An aspartate at the end of a strand, flanked in sequence by a nearby glutamate and lysine, was the most distinctive residue of the site. The target was FabZ from Rickettsia bellii, the 3-hydroxyacyl-[acyl-carrier-protein] dehydratase of fatty acid synthesis, and the binder was an antibody Fv.

The target sequence was: MTIDITEIMDLIPHRYPFLLVDKVVEIDPNKSITGIKNVTVNEPQFTGHFPARPVMPGVLMVEAMTQLAAILVAKSLGSTKNKEVFLMAIENSKFRKVVQPGDTMHIHATIDQQRANVWKFSSTVKVDGEMAAESKFTAMIKDKS

The starting design was: VH: QVQLQQSDAELVKPGASVKISCKASGYALNIYQVHWVKQKPEQGLEWIGYILQMFDIIKYNEKFKGKATLTADKSSSTAYMQLNSLTSEDSAVYFCKMKSFGYWGQGTTLTVSS VL: DIVMTQSQKFMSTSLGNRVSVTCKASQNINVYVAWFQQKPGQSPKTLIYSADTRASGVPDRFTGSGSGTDFTLTINNVQSEDLAEYFCQQDSSHPDTFGGGTKLEIK

Structure prediction before any mutation:
Amino acid sequence: MTIDITEIMDLIPHRYPFLLVDKVVEIDPNKSITGIKNVTVNEPQFTGHFPARPVMPGVLMVEAMTQLAAILVAKSLGSTKNKEVFLMAIENSKFRKVVQPGDTMHIHATIDQQRANVWKFSSTVKVDGEMAAESKFTAMIKDKS
Amino acid sequence: QVQLQQSDAELVKPGASVKISCKASGYALNIYQVHWVKQKPEQGLEWIGYILQMFDIIKYNEKFKGKATLTADKSSSTAYMQLNSLTSEDSAVYFCKMKSFGYWGQGTTLTVSS
Amino acid sequence: DIVMTQSQKFMSTSLGNRVSVTCKASQNINVYVAWFQQKPGQSPKTLIYSADTRASGVPDRFTGSGSGTDFTLTINNVQSEDLAEYFCQQDSSHPDTFGGGTKLEIK
């Protein structure tokens, strides 16, 4: 139902400073997932983006979306211990609101298509109830050799 | 502890509409899927659909499209299901249920009687 | 739609016994089965989700097992309070669907 950070770390390999998803709020296996990323001033990207004004980079918002989708894949398959996830494409990304320290990113990802080992997603980020970002992306899931 | 409180039992005439509420204490409902389920005696449980208000997502069982309308109040922890064009076949106990945590409301009995 | 079949509508047992309630899906649903307990006059209570994971506060004498199409709820050391109807539900594919239920009676 909900998934905390310790279980997230068991489901995907990402770690500090690149692990972005803080919590899964709700999961509907084979369909969709909702999660949270709290944006805080002490995150390493803010030393350079930007020194005078901290702004969450759009590409890291997409990264958070893809990490959440990877959790959905892991739960939908039951396990991905013997699998590798490759990001194949990012499409139609739009950034509609500046996101900054103090904001909470509410992230929703949906499986649009799954054919064989290729999975297509749509994802949105909302901050304070407003659309902040959206993207579509494609991942390939392969067995480890 | 989260408790889902549903509105009181309804006795209505055929052709009317009814709006059943489901209010959470302790959590905002708008970030969770709120599911609705119909139970008739001897006929078991039927899934009606869900609403995920924050992302403007509503899913319906095709059987209930046009019969049920799911909404939620953005400023409160309350979800609603409206049932339209009521017939005796709509007489049942209706439950709201959070996908997360597995909590069920106490049920709302609807009786459609001429 | 995925049909969930509970082939036994009634089961009867004695205190302390072990019973198994079965549920069969019309297609592969991996582990996406939940089990519910409904006591007379009450709303359902979630016992098991994801085929084998107990919900918070559920006694460990309730266990779930299975994957694919065949699923089992096992109640060990049956207690008098286990008098209820038990339902399976799939949430692998919309519309979500329920089994017809199994009523457990305790002699």
């Amino acid at each position: 139902m909900t998934i905390d950070i310790t279980e997230i770390m068991d489901l995907i390999p990402h770690r500090y400073p690149f692990l972005l998803v803080d919590k899964v709020v709700e999961i509907d296996p084979n369909k969709s997932i909702t999660g949270i990323k709290n944006v805080t001033v002490n995150e390493p990207q803010f030393t350079g983006h930007f020194p005078a004004r901290p702004v969450m980079p759009g590409v890291l918002m997409v990264e958070a979306m893809t990490q959440l989708a990877a959790i959905l894949v892991a739960k939908s398959l039951g396990s991905t211990k013997n699998k590798e996830v490759f990001l194949m494409a990012i499409e139609n990304s739009k950034f509609r609101k500046v996101v900054q320290p103090g904001d909470t990113m509410h992230i929703h990802a949906t499986i649009d298509q799954q054919r064989a080992n290729v999975w297509k997603f749509s994802s949105t980020v909302k901050v304070d109830g407003e659309m902040a970002a959206e993207s579509k992306f494609t991942a390939m899931i392969k067995d480890k050799s | 502890q989260v408790q889902l409180q549903q509105s009181d039992a309804e006795l209505v005439k055929p052709g009317a509409s009814v709006k059943i509420s489901c209010k959470a204490s302790g959590y905002a409902l708008n970030i969770y899927q709120v599911h609705w389920v119909k139970q008739k005696p001897e006929q078991g449980l039927e899934w009606i659909g869900y609403i995920l208000q924050m992302f403007d997502i509503i899913k319906y069982n095709e059987k209930f499209k046009g019969k049920a309308t799911l909404t939620a109040d953005k400023s409160s922890s309350t979800a609603y299901m409206q049932l339209n064009s009521l017939t005796s076949e709509d007489s049942a106990v209706y439950f709201c249920k959070m996908k997360s945590f597995g909590y069920w409301g106490q049920g709302t009995t609807l009786t459609v009687s001429s | 739609d995925i049909v969930m079949t509970q082939s036994q509508k009634f089961m009867s047992t004695s205190l302390g016994n072990r019973v198994s309630v079965t549920c069969k899906a019309s297609q592969n649903i991996n582990v996406y089965v939940a089990w519910f307990q409904q006591k007379p006059g009450q709303s359902p209570k979630t016992l098991i989700y994801s085929a084998d994971t107990r919900a918070s506060g559920v006694p460990d004498r309730f266990t779930g097992s299975g994957s694919g199409t065949d699923f089992t709820l096992t109640i060990n050391n049956v207690q008098s309070e286990d008098l209820a109807e038990y339902f399976c539900q799939q949430d692998s594919s919309h519309p979500d669907t329920f089994g017809g239920g199994t009523k457990l009676e305790i002699k």

Heavy- and light-chain residues carry the prefixes H: and L:, target residues carry none, and numbering runs sequentially along each chain. All structures, and all judgments of binding drawn from them, were computed rather than measured. Each step made one mutation in the working design, the best found up to that point.

The first step, H:K99H, replaced a CDR-H3 lysine that lay against E26 and D28 and formed a salt bridge with the latter. Introducing it gave much looser predicted binding, and the lysine was retained. The variant could not be placed reliably on the target. Histidine, shorter and mostly uncharged, probably could not sustain the salt bridge.

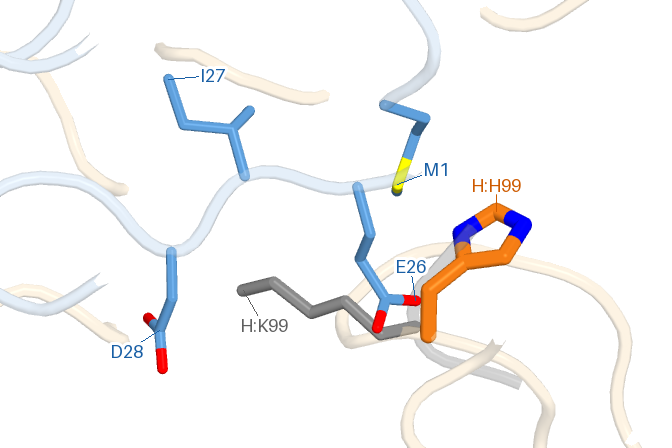
H:K99H is laid onto the earlier pose near E26 and D28, with the old side chain gray, the new one orange and target residues blue. Throughout, dashed lines are the polar contacts of just the one model drawn; a bond that most other predictions lack is treated as absent in the text.

L:Y32R changed a CDR-L1 tyrosine that touched P29 and S76 and hydrogen-bonded to the backbone of K75 and S76. For this variant, predicted affinity stayed level, and the working design was unchanged. The arginine kept the P29 contact and formed a salt bridge with D28, but the backbone bonds disappeared and L:D91 now sat near the like charge of D28. Gains and losses may have cancelled.

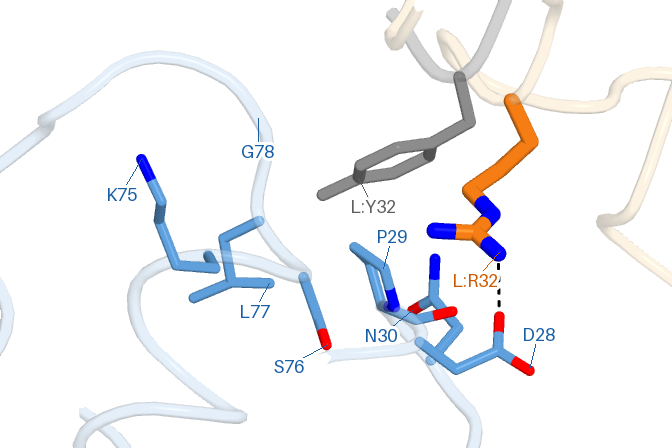
L:Y32R is shown with D28, P29, K75 and S76.

H:K99D put an acid in place of the lysine paired with D28. According to the model, it likely diminished binding greatly, and it was discarded. No dependable complex emerged, plausibly because a carboxylate facing E26 and D28 turned attraction into repulsion.

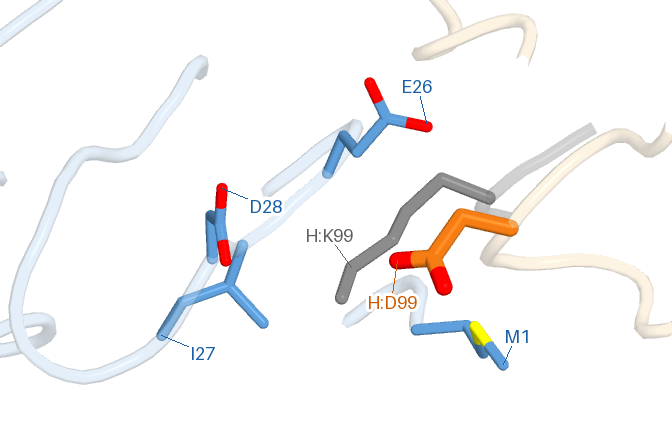
H:K99D is superimposed on the earlier pose beside E26 and D28.

L:S93D altered a CDR-L3 serine that only grazed K31. With it, modelled binding became tighter, and the mutation entered the working design. The aspartate also made only marginal contact with K31, while L:D91 came close to D28. A longer-range attraction to K31 was conceivable, but the contacts did not explain the gain.

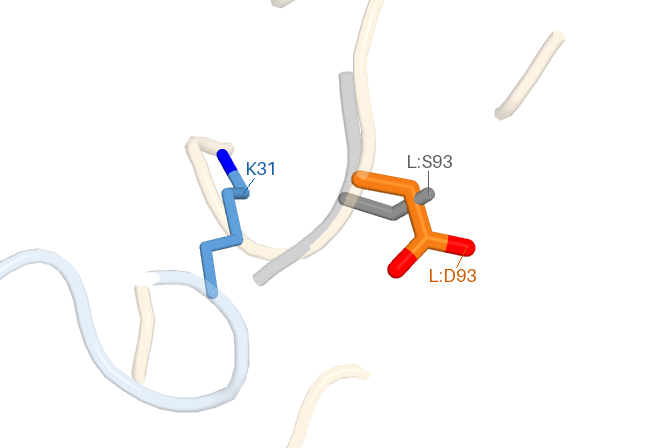
L:S93D is shown beside K31.

L:H94W enlarged a CDR-L3 histidine that rested on K31. Computed affinity fell relative to the working design, so the histidine stayed. The tryptophan still lay against K31, and new contacts joined H:S100 to E26 and L:Y32 to N30, but L:Y32 lost its hydrogen bond to the K75 backbone. The larger ring may have shifted the light chain into a poorer fit.

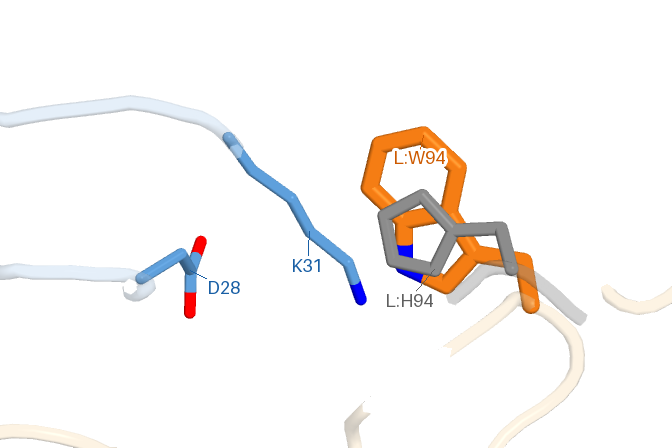
L:H94W is shown with D28 and K31.

H:Y32L exchanged the CDR-H1 tyrosine lying against V25 for an aliphatic residue. The model indicated a large loss of binding, and the mutation was dropped. Leucine touched both V25 and E26, so the contacts alone did not account for the result. The broad, flat ring may have provided a fit, or support for its loop, that a branched side chain could not.

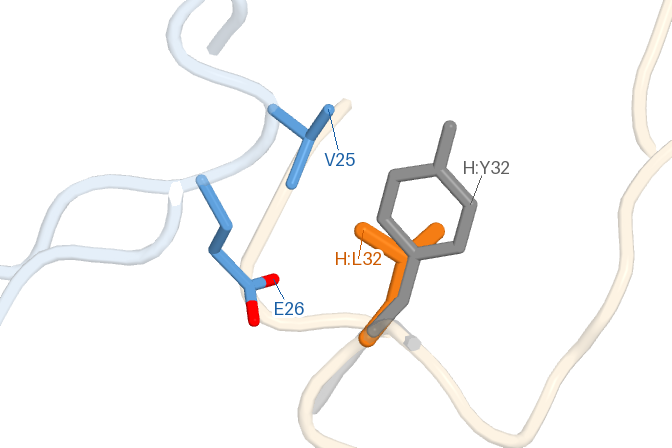
H:Y32L is shown next to V25 and E26.

L:Y32H returned to the light-chain tyrosine, which at this stage touched P29 and bonded to the backbone of K75 and S76. Introducing histidine tightened predicted binding, and it was carried forward with L:S93D. The new ring contacted P29 and S76 and kept the S76 backbone bond. Around it, L:N30 gained a hydrogen bond to the L77 backbone, L:D91 met P29, and L:S92 made a backbone hydrogen bond to the target's N30, although L:D96 lost its salt bridge with K31. The smaller ring probably let neighbouring residues settle closer to the target.

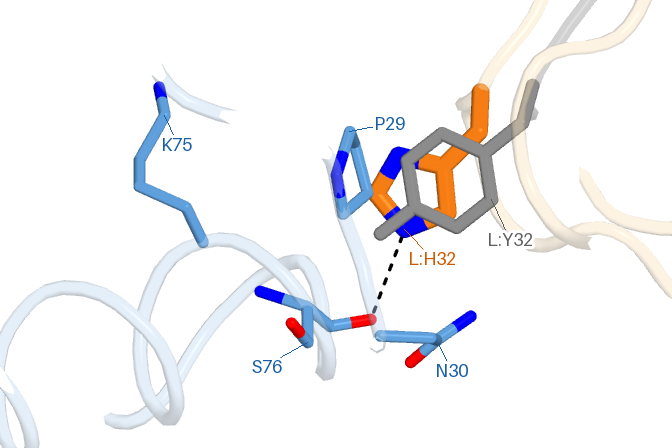
L:Y32H is shown among P29, N30, K75 and S76.

L:D93N removed the charge from the introduced aspartate, which lay at the fringe of N30 and K31. Expected affinity held steady, and the aspartate remained. The asparagine merely brushed K31, and its similar performance suggested that a negative charge was not essential here.

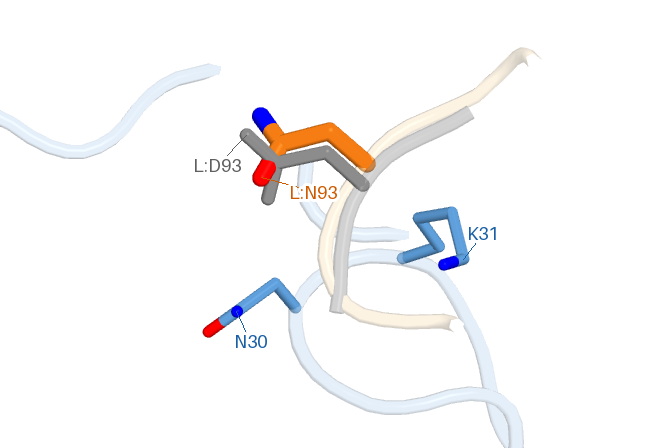
L:D93N is shown with the target's N30 and K31.

H:K99G removed the side chain that reached across E26 to D28. By the model's account, binding was likely much weaker, and the mutation was rejected. Once again the complex had no trustworthy arrangement. Glycine may have loosened the loop, but the loss of a long, positively charged side chain was the simplest explanation shared with histidine and aspartate.

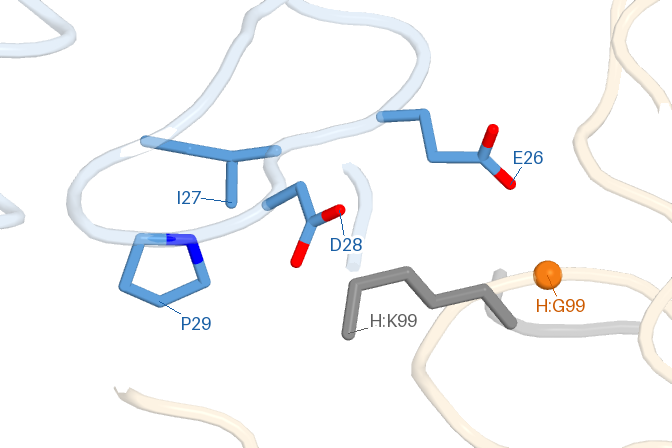
H:K99G is overlaid on the earlier pose near E26, I27, D28 and P29.

L:D91S replaced a CDR-L3 aspartate that sat near the like-charged D28, touched P29 and made a backbone hydrogen bond to K31. With serine, predicted binding was looser, and the aspartate was kept. The backbone bond survived, and K31 gained a hydrogen bond from L:H94 and a salt bridge from L:D96. However, the P29 contact and the backbone bond between L:S92 and K31 were lost, which apparently outweighed any relief from repulsion.

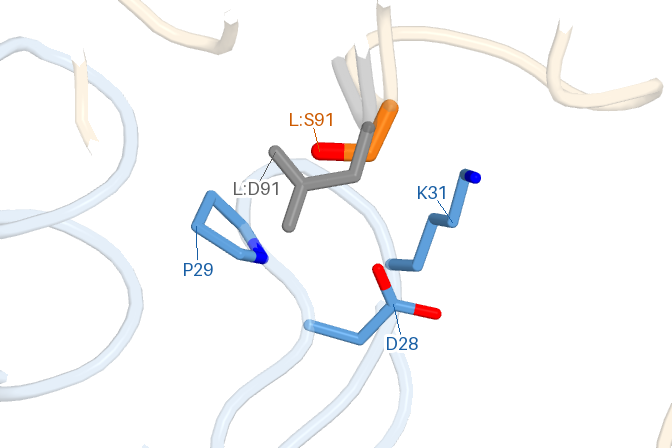
L:D91S is shown with D28, P29 and K31.

H:Q33S shortened a CDR-H1 glutamine that leaned on E26 and held it through a backbone hydrogen bond. For this variant, computed affinity rose, and the serine joined the working design. It preserved the backbone bond and added a hydrogen bond to E26, while H:Y32 lost contact with that residue. A small hydroxyl group seemed to suit the carboxylate better than the longer amide had.

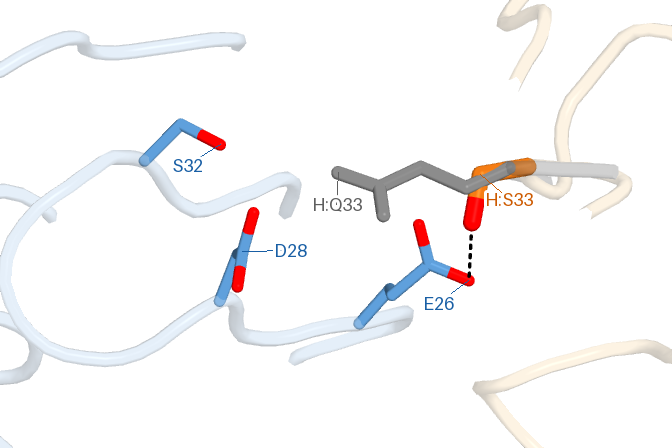
H:Q33S is shown with the target's E26, D28 and S32.

H:M54L changed a CDR-H2 methionine that contacted H106 and made a backbone hydrogen bond to K126. The model suggested no appreciable effect on binding, so methionine stayed. Leucine preserved these interactions and also lay against K126. Either hydrophobic side chain appeared adequate, and the backbone bond presumably depended little on the choice.

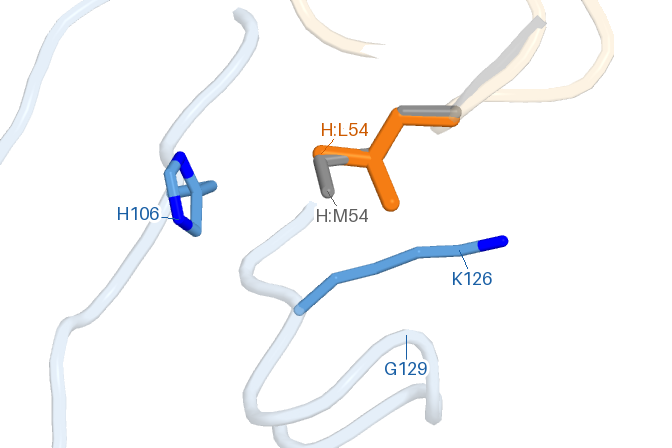
H:M54L is shown beside H106 and K126.

L:D91K reversed the charge of the aspartate that lay near D28, against P29 and bonded to K31. Introducing lysine loosened modelled binding, and it was not adopted. It kept the K31 backbone bond but formed no salt bridge with D28 and lost P29. In the heavy chain, H:K99 gained a bond to the I27 backbone but lost its packing against D28, and H:S100 lost its backbone bond to E26. As with serine, the fit against P29 seemed to matter more than removing the like charge.

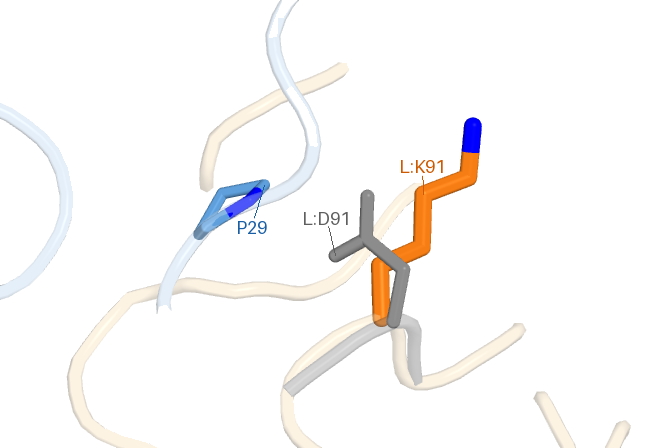
L:D91K is shown next to P29.

L:S92Y placed an aromatic ring where a CDR-L3 serine made backbone hydrogen bonds to N30 and K31 and a further hydrogen bond to N30. Predicted affinity fell sharply, and the serine was retained. The tyrosine rested on N30 without any of those bonds. H:K99 also lost its packing against E26 and D28, and H:S100 its backbone bond to E26, suggesting that the added bulk disturbed the seating of both chains.

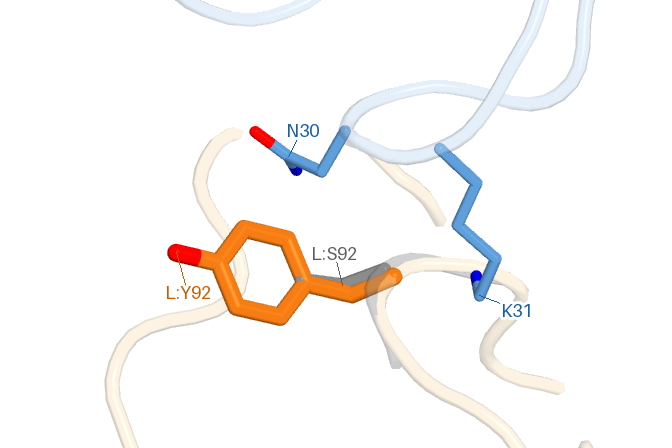
L:S92Y is shown with the target's N30 and K31.

H:S100A removed the hydroxyl from a CDR-H3 serine that hydrogen-bonded to the V25 backbone and engaged E26 through backbone and side-chain bonds. According to the model, binding was likely unaffected, and the working design stood. The alanine gave up those bonds but formed a backbone-to-backbone hydrogen bond with T2, which may have compensated.

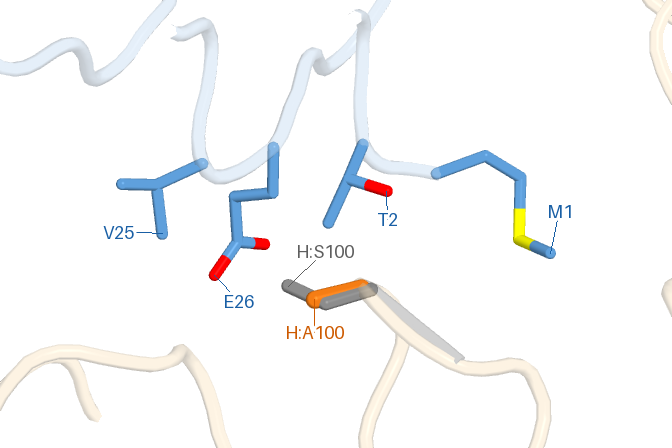
H:S100A is shown with T2, V25 and E26.

H:F55T substituted a small polar residue for the CDR-H2 phenylalanine that lay across T34, H106, I107, H108 and K126. With threonine, predicted binding became far looser, and the phenylalanine was kept. The variant had no reliable placement on the target, probably because threonine could not cover the strand surface that the ring had spanned.

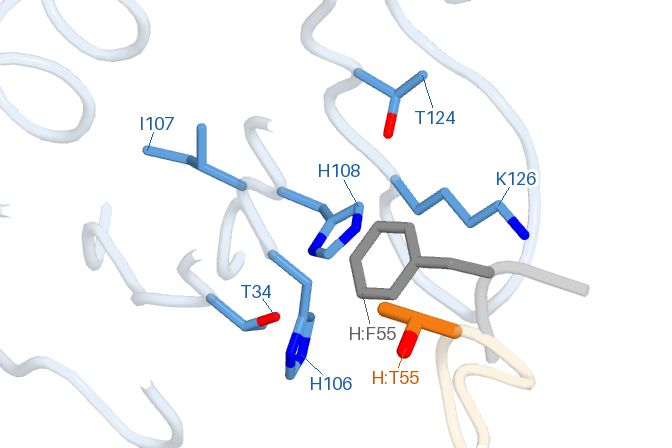
H:F55T is laid onto the earlier pose by T34, H106, I107, H108 and K126.

The best design overall combined L:S93D, L:Y32H and H:Q33S, and was predicted to bind far better than the starting design, with a confidently modelled interface. Its sequence was: VH: QVQLQQSDAELVKPGASVKISCKASGYALNIYSVHWVKQKPEQGLEWIGYILQMFDIIKYNEKFKGKATLTADKSSSTAYMQLNSLTSEDSAVYFCKMKSFGYWGQGTTLTVSS VL: DIVMTQSQKFMSTSLGNRVSVTCKASQNINVHVAWFQQKPGQSPKTLIYSADTRASGVPDRFTGSGSGTDFTLTINNVQSEDLAEYFCQQDSDHPDTFGGGTKLEIK

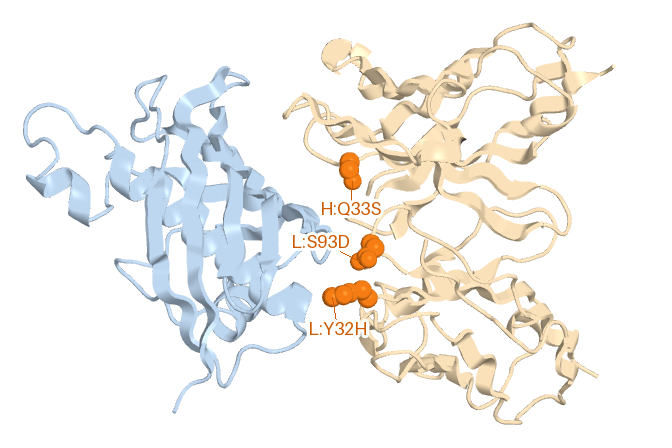
The whole final complex is shown with the target pale blue, the binder pale orange and the side chains of L:S93D, L:Y32H and H:Q33S as orange spheres.

Taken together, the predictions favored a binder anchored by a long cation at H:K99 facing E26 and D28, an aromatic ring at H:F55 on the surface around H106 and H108, and another at H:Y32 against V25. Around these anchors they preferred compact polar residues: H:S33 bonded to E26, L:H32 fitted against P29 and S76, and L:S92 bonded to the target's N30 and K31. Aspartate was favored at L:D91 despite its nearness to D28, and either aspartate or asparagine served at L:93. Leucine was tolerated in place of H:M54, as was alanine in place of H:S100. The predictions argued against shortening or neutralizing the anchoring lysine, giving up either heavy-chain ring, replacing L:D91 on grounds of charge alone, and adding bulky aromatics at L:S92 or L:H94.